Side-chain replacements in a nanobody against a DUF5405 protein

The target was a DUF5405 domain-containing protein from Enterobacterales, possibly a single domain of it.

Target sequence: MAKTFNWVFINNWFAIAKCDDSSFILADIRMDKETKVNNYPVRAVYSNKLTLIADITNLCVKRGVYLKTITTPSELMRESHHFNELSQQALFQLDN

Starting nanobody: QVQLQESGGGLVQPGGSLRLSCAASGSVSGIYLMGWYRQAPGKQREPVAISDDDEGTAYAEPVKGRFTISRDNAQNKVYLQMNSLKPEDTAVYYCWLLPLDSPPGSWGQGTQVTVSS

The two are predicted to dock like this:
Amino acid sequence: MAKTFNWVFINNWFAIAKCDDSSFILADIRMDKETKVNNYPVRAVYSNKLTLIADITNLCVKRGVYLKTITTPSELMRESHHFNELSQQALFQLDN
Amino acid sequence: QVQLQESGGGLVQPGGSLRLSCAASGSVSGIYLMGWYRQAPGKQREPVAISDDDEGTAYAEPVKGRFTISRDNAQNKVYLQMNSLKPEDTAVYYCWLLPLDSPPGSWGQGTQVTVSS
């Protein structure tokens, strides 16, 4: 299991890190029930920052709809902008 | 120090299949990620498929549904099954790993995959 020193958190659901100079991983955030330590199962890998931002935004919006924290088109639009901003902020922090 | 040994590359016709293998040896106390990158002539090296130390996998979009990564944690081996190969898949394929505690990862020497009629 990876120990977190290079993870930048998008929110409580997803984290990103650099694999190398030009590629990024997206991982879930999962707490191990026995150790209470977070694990980061890998979900996706990217060589394009725009694709990364788009996918994170889409994943977060879909989860919000599924969990019913997003229930109207107006909320969907607002939350999409929010997740996009969080993703951009996380990427900026990762790049320094 | 970790050493990566690749095998399985070669020449294949479009639509064909190849299976790449890679074994990690040496001081291998904990490996988070193992996987494959590729580099085509004149292009930057790009990720292809990555497996974490449990059930997590990730694929680049051009290979989803055609390539399958698998990992043997007991033997520190990773495999790439490449089906429905296309000329665009022609590249040197590099085995790669990332230790649990820090980057950068380690690279293999690469194995050539050529898809041509």

The site combined strand residues, including C19, S23, I25 and V45, with loop residues such as F5, W7 and Y40 to V42. Numbering ran sequentially along each chain, without an antibody scheme. All structures and binding effects came from computation, and none was measured.

The first design changed the nanobody's L to R at position 33, in CDR1, where leucine lay against target I25 and V42. Predicted affinity fell sharply. No reliable pose emerged, probably because these nonpolar residues offered a charged side chain no partner.

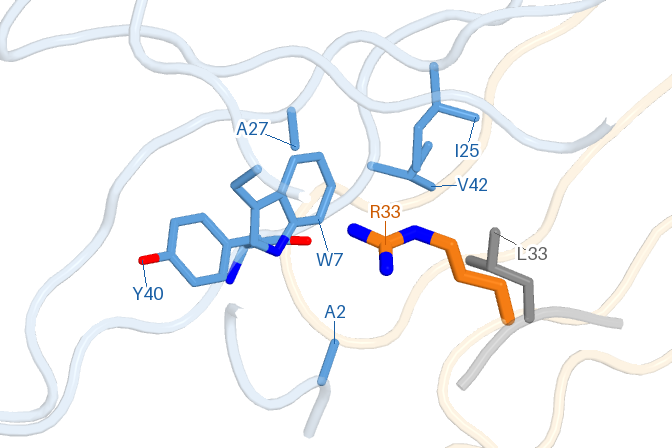
L to R at 33, overlaid on the earlier pose near target I25 and V42, with the old side chain gray, the new one orange and target residues blue. These views use one predicted model apiece and draw its polar contacts as dashes; the text counts only contacts that most of the models share.

I to T at position 50, in CDR2, replaced a contact with target V45. The design was a far poorer predicted binder. Its placement was uncertain, and the smaller, polar threonine likely covered the valine less well.

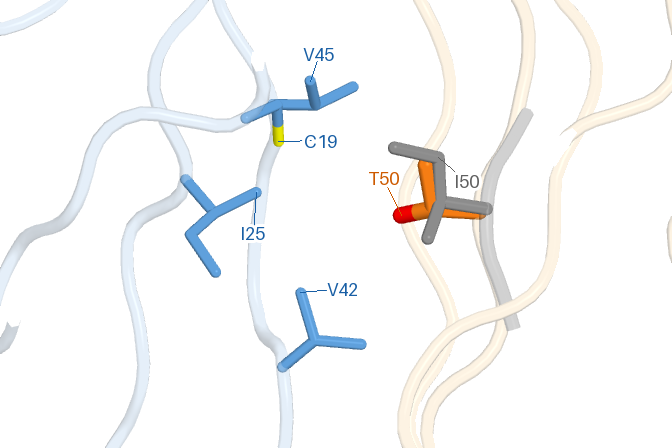
I to T at 50, overlaid on the earlier pose near target C19, I25 and V45.

D to F at position 52 came with D to N at 53, both in CDR2. D52 rested on target V42 and hydrogen bonded to its backbone, while D53 had no consistent contact. The pair was computed to be strongly unfavorable. No dependable complex was found. Phenylalanine cannot make that hydrogen bond, a plausible but unisolated cause.

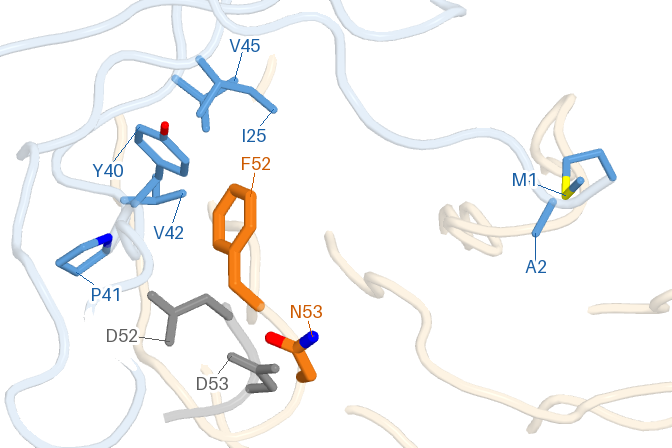
D to F at 52 and D to N at 53, with target Y40, P41 and V42.

Y to M at position 32, in CDR1, removed a ring that lay on target W7 and hydrogen bonded to the Y40 backbone. This was predicted to diminish binding greatly. The pose became uncertain, suggesting that a flexible chain could not substitute for a flat ring.

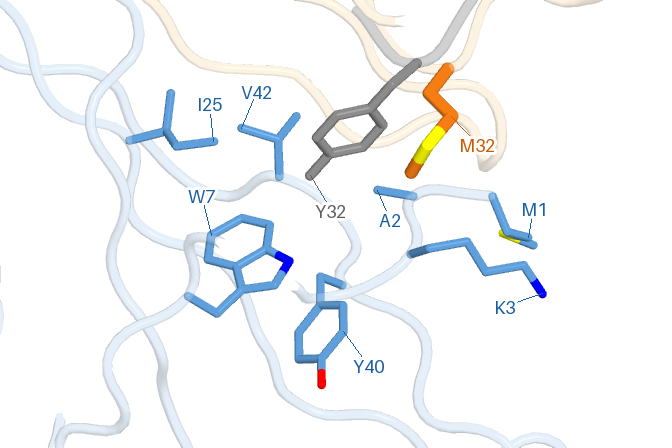
Y to M at 32, overlaid on the earlier pose near target W7 and Y40.

Y to A at position 32 removed the same ring, alongside L to F at 100, a CDR3 residue that grazed target M1, A2 and K3. The design was far inferior by the score. It had no settled pose, and losing the ring may have been sufficient.

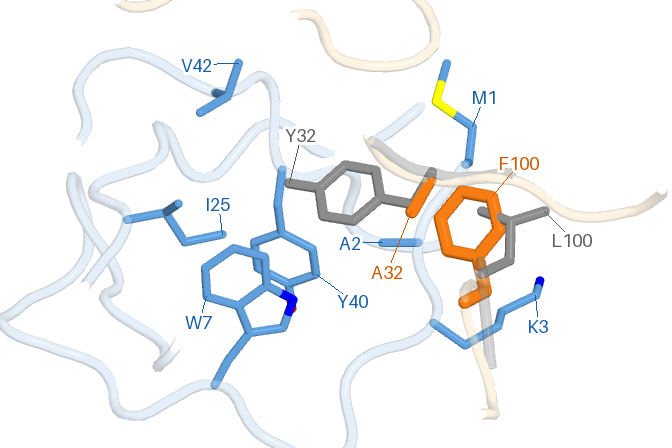
Y to A at 32 and L to F at 100, overlaid on the earlier pose near target M1, A2 and W7.

T to P at position 57 altered a CDR2 residue that only brushed target V42 and R43. Predicted affinity fell steeply. The complex could not be placed reliably. Proline restricts the backbone and lacks an amide hydrogen, so it may have disturbed CDR2.

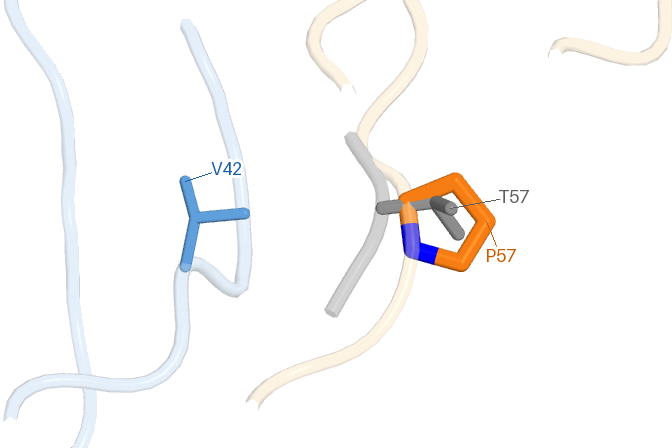
T to P at 57, overlaid on the earlier pose near target V42.

Y to F at position 32 and T to V at 57 revisited the contacts with target W7 and Y40 and with V42 and R43. Predicted binding was essentially unchanged, and the starting design was retained. F32 lay against target F5 and W7, and V57 made a backbone hydrogen bond with V42. The ring apparently mattered more than its hydroxyl, although V57 could have offset a loss.

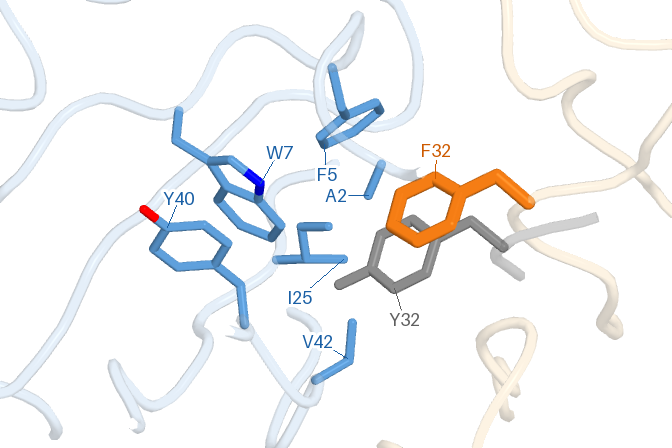
Y to F at 32, with target F5, W7 and Y40.

L to G at position 33 removed the side chain on target I25 and V42, while D to S at 101 altered a faint CDR3 contact with F5. The result was a much poorer predicted binder. No trustworthy pose remained, perhaps because glycine left the nonpolar patch uncovered.

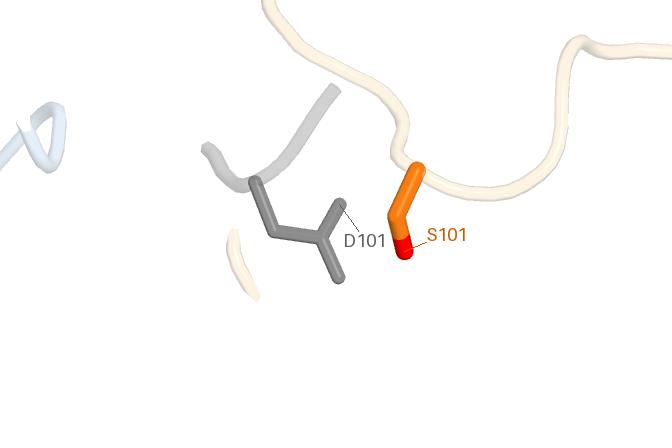
D to S at 101, overlaid on the earlier pose, with no target residue near enough to draw.

Y to M at position 32 was combined with D to L at 52, replacing both hydrogen bond partners of the target's Y40 and V42 backbone. The combination was computed to be highly unfavorable. Its pose was unresolved. M32 had done similarly alone, so little could be learned about L52.

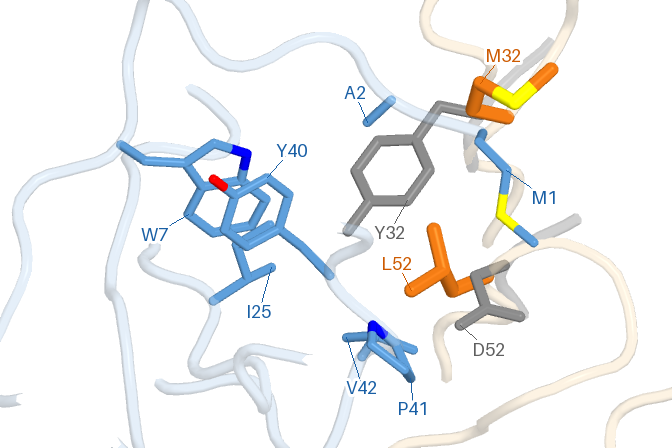
Y to M at 32 and D to L at 52, overlaid on the earlier pose near target W7, Y40 and V42.

D to E at position 53, which had no regular contact, accompanied D to A at 101, which skimmed target F5. The design was inferior by the score. It lacked a reliable pose, which such sparse contacts did not explain.

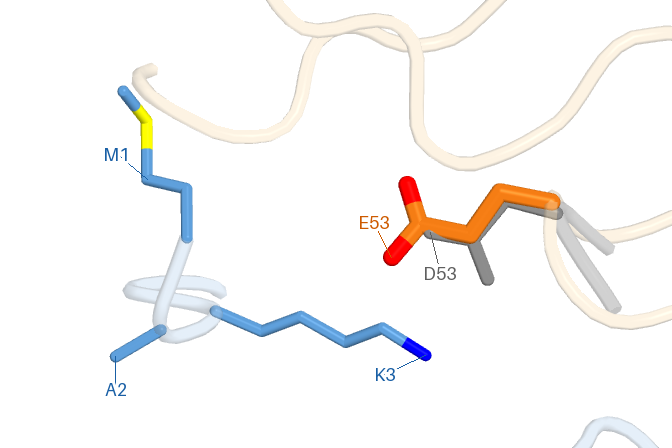
D to E at 53, with target M1, A2 and K3.

D to E at position 52 lengthened the side chain bonded to target V42, and S to K at 102 changed a light CDR3 contact with F5. Predicted affinity fell a long way. No clear pose was obtained. Glutamate may have been too long for the hydrogen bond, though the lysine could also have been responsible.

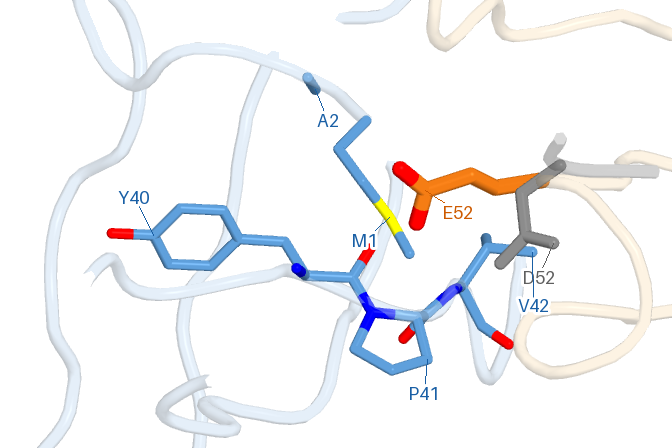
D to E at 52, overlaid on the earlier pose near target Y40, P41 and V42.

Y to L at position 32 replaced the ring on target W7, and G to T at 56 added a CDR2 side chain just within reach of V42. Together they were predicted to diminish binding severely. The placement was doubtful, as with the earlier nonaromatic residues at 32.

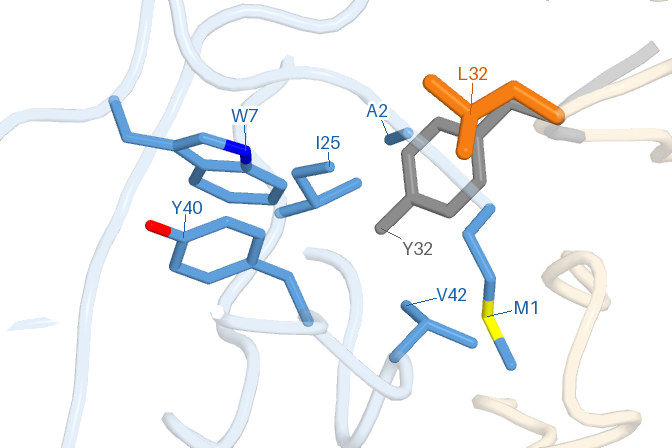
Y to L at 32, overlaid on the earlier pose near target W7 and Y40.

G to N at position 56, beside target V42, was paired with P to R at 99, a CDR3 residue without a steady contact. This was a better predicted binder and became the best design so far. N56 settled against target P41, while R99 found no stable partner. The added packing was a plausible cause, but R99 might have helped by reshaping CDR3.

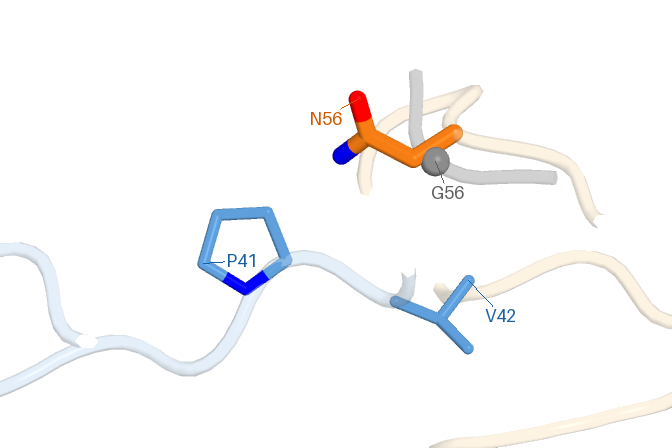
G to N at 56, with target P41 and V42.

On that background, L to H at position 98 changed a CDR3 residue lying on target F5. Predicted affinity rose, and the replacement was kept. H98 still met F5, its ring perhaps suiting the aromatic partner. Nanobody L33, P47 and A58 gained contacts with target F5, Y46 and V42, respectively, while Y32 lost W7 and its bond to Y40. The benefit may therefore have involved a wider shift.

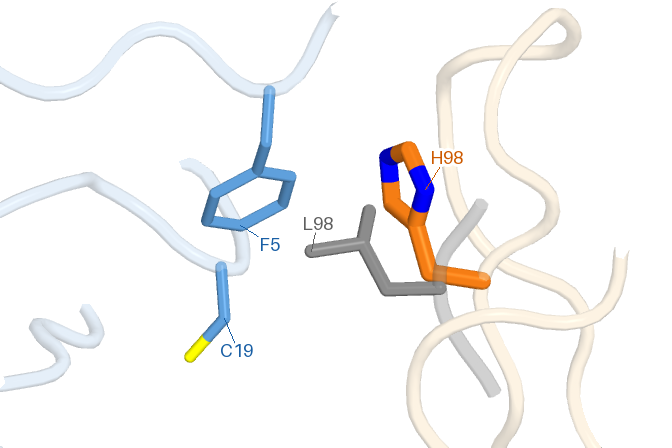
L to H at 98, with target F5 and C19.

T to A at position 57 came with D to K at 101. The old residues lightly touched target V42 and R43, and T4, respectively. The pair was superior by the score and was carried forward. A57 stayed marginal and K101 had no steady contact, while nanobody Y32, Y37 and P47 lost packing on target K3, S23 and S47, respectively. These contacts did not explain the gain.

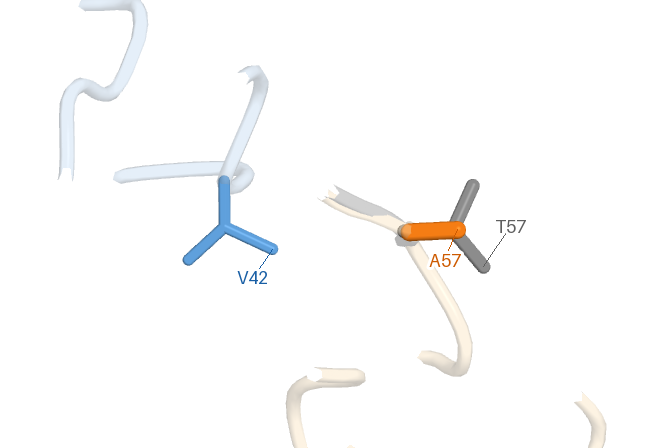
T to A at 57, with target V42.

Y to I at position 59 altered a CDR2 residue whose backbone hydrogen bonded to that of target V45. Predicted affinity fell. I59 only grazed V45, and nanobody A58 lost its contact with target R43. The branched side chain may have nudged the backbone out of alignment.

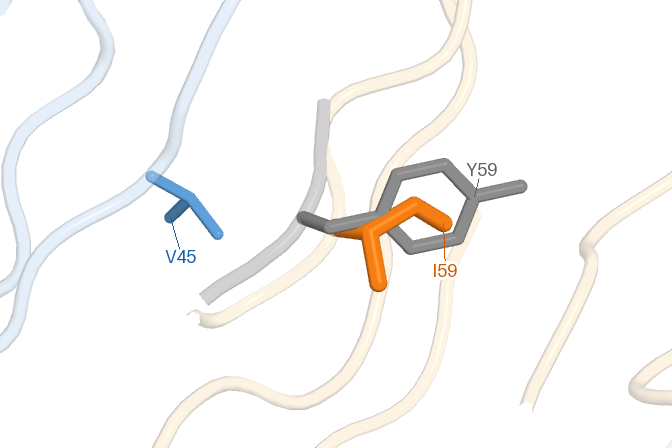
Y to I at 59, with target V45.

A to D at position 58 replaced a CDR2 residue nestled against target V42, R43 and A44, and P to L at 103 changed a CDR3 residue by then without steady contact. The design was a far poorer predicted binder. No convincing pose appeared. Aspartate's size and charge may have been unsuited to the snug space, although it was not tested alone.

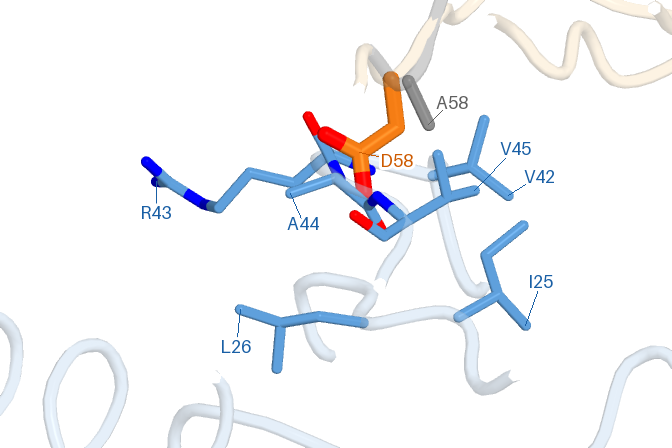
A to D at 58, overlaid on the earlier pose near target V42, R43 and A44.

N to R at position 56 changed the residue resting on target P41. This was computed to be very unfavorable. R56 still met P41, and the packing on target K3, S23 and S47 returned, but nanobody Y59 lost its backbone bond to V45. The long side chain may have displaced CDR2, costing more than those contacts repaid.

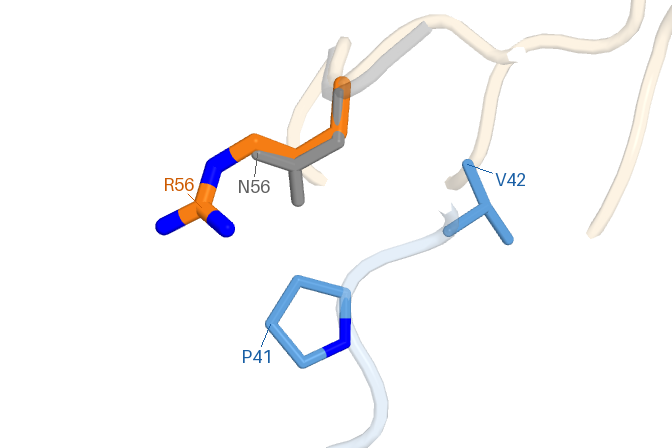
N to R at 56, with target P41 and V42.

Y to L at position 32, where the ring now lay on target F5, was joined by A to Y at 57, at the fringe of V42 and R43. Predicted affinity fell drastically. The pose was indeterminate, and either the missing ring or the added bulk could have been the cause.

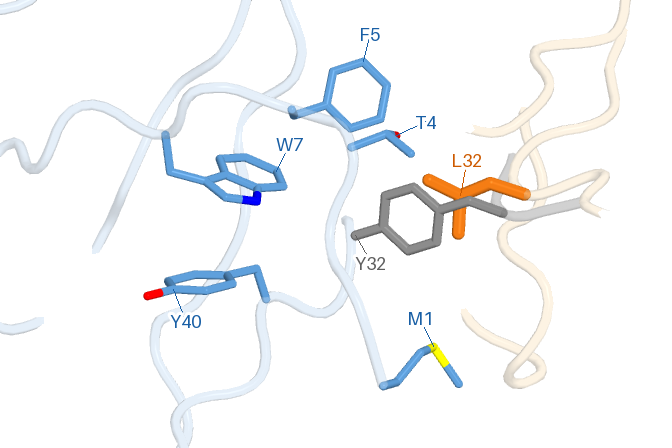
Y to L at 32, with target F5, W7 and Y40.

The best design overall carried N56, A57, H98, R99 and K101. It was a far better predicted binder than the start, with a confidently modelled interface.

Final nanobody: QVQLQESGGGLVQPGGSLRLSCAASGSVSGIYLMGWYRQAPGKQREPVAISDDDENAAYAEPVKGRFTISRDNAQNKVYLQMNSLKPEDTAVYYCWLHRLKSPPGSWGQGTQVTVSS

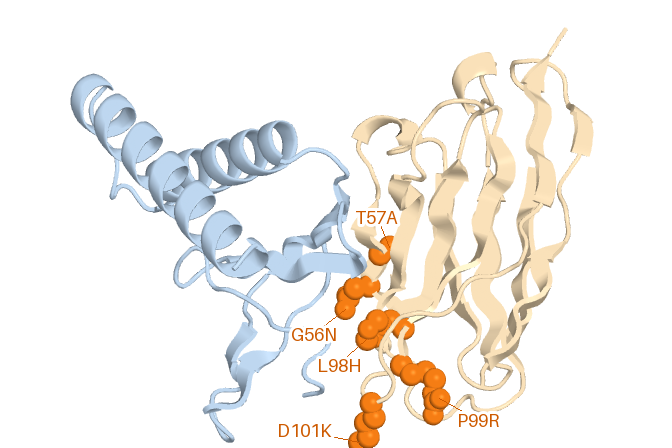
The final complex, with the target pale blue, the nanobody pale orange and the changed side chains as orange spheres.

The predictions favored covering target F5 with an aromatic residue at nanobody position 32, leucine at 33 and histidine at 98. They favored nonpolar I50 against target C19, I25 and V45. Along target P41 to V45, they favored compact N56 and A58, the hydrogen bond from D52 to the V42 backbone, and the backbone pairing of Y59 with V45. Nanobody Y37, P47 and W96 completed the interface around target S23 and C19, though none was varied, nor was E61, which sat near the like charge of target D55.

The predictions argued against arginine at 33 or 56, threonine at 50, proline at 57, isoleucine at 59 and nonaromatic residues at 32. Replacing D52 or A58 also looked risky, although that evidence came only from paired changes.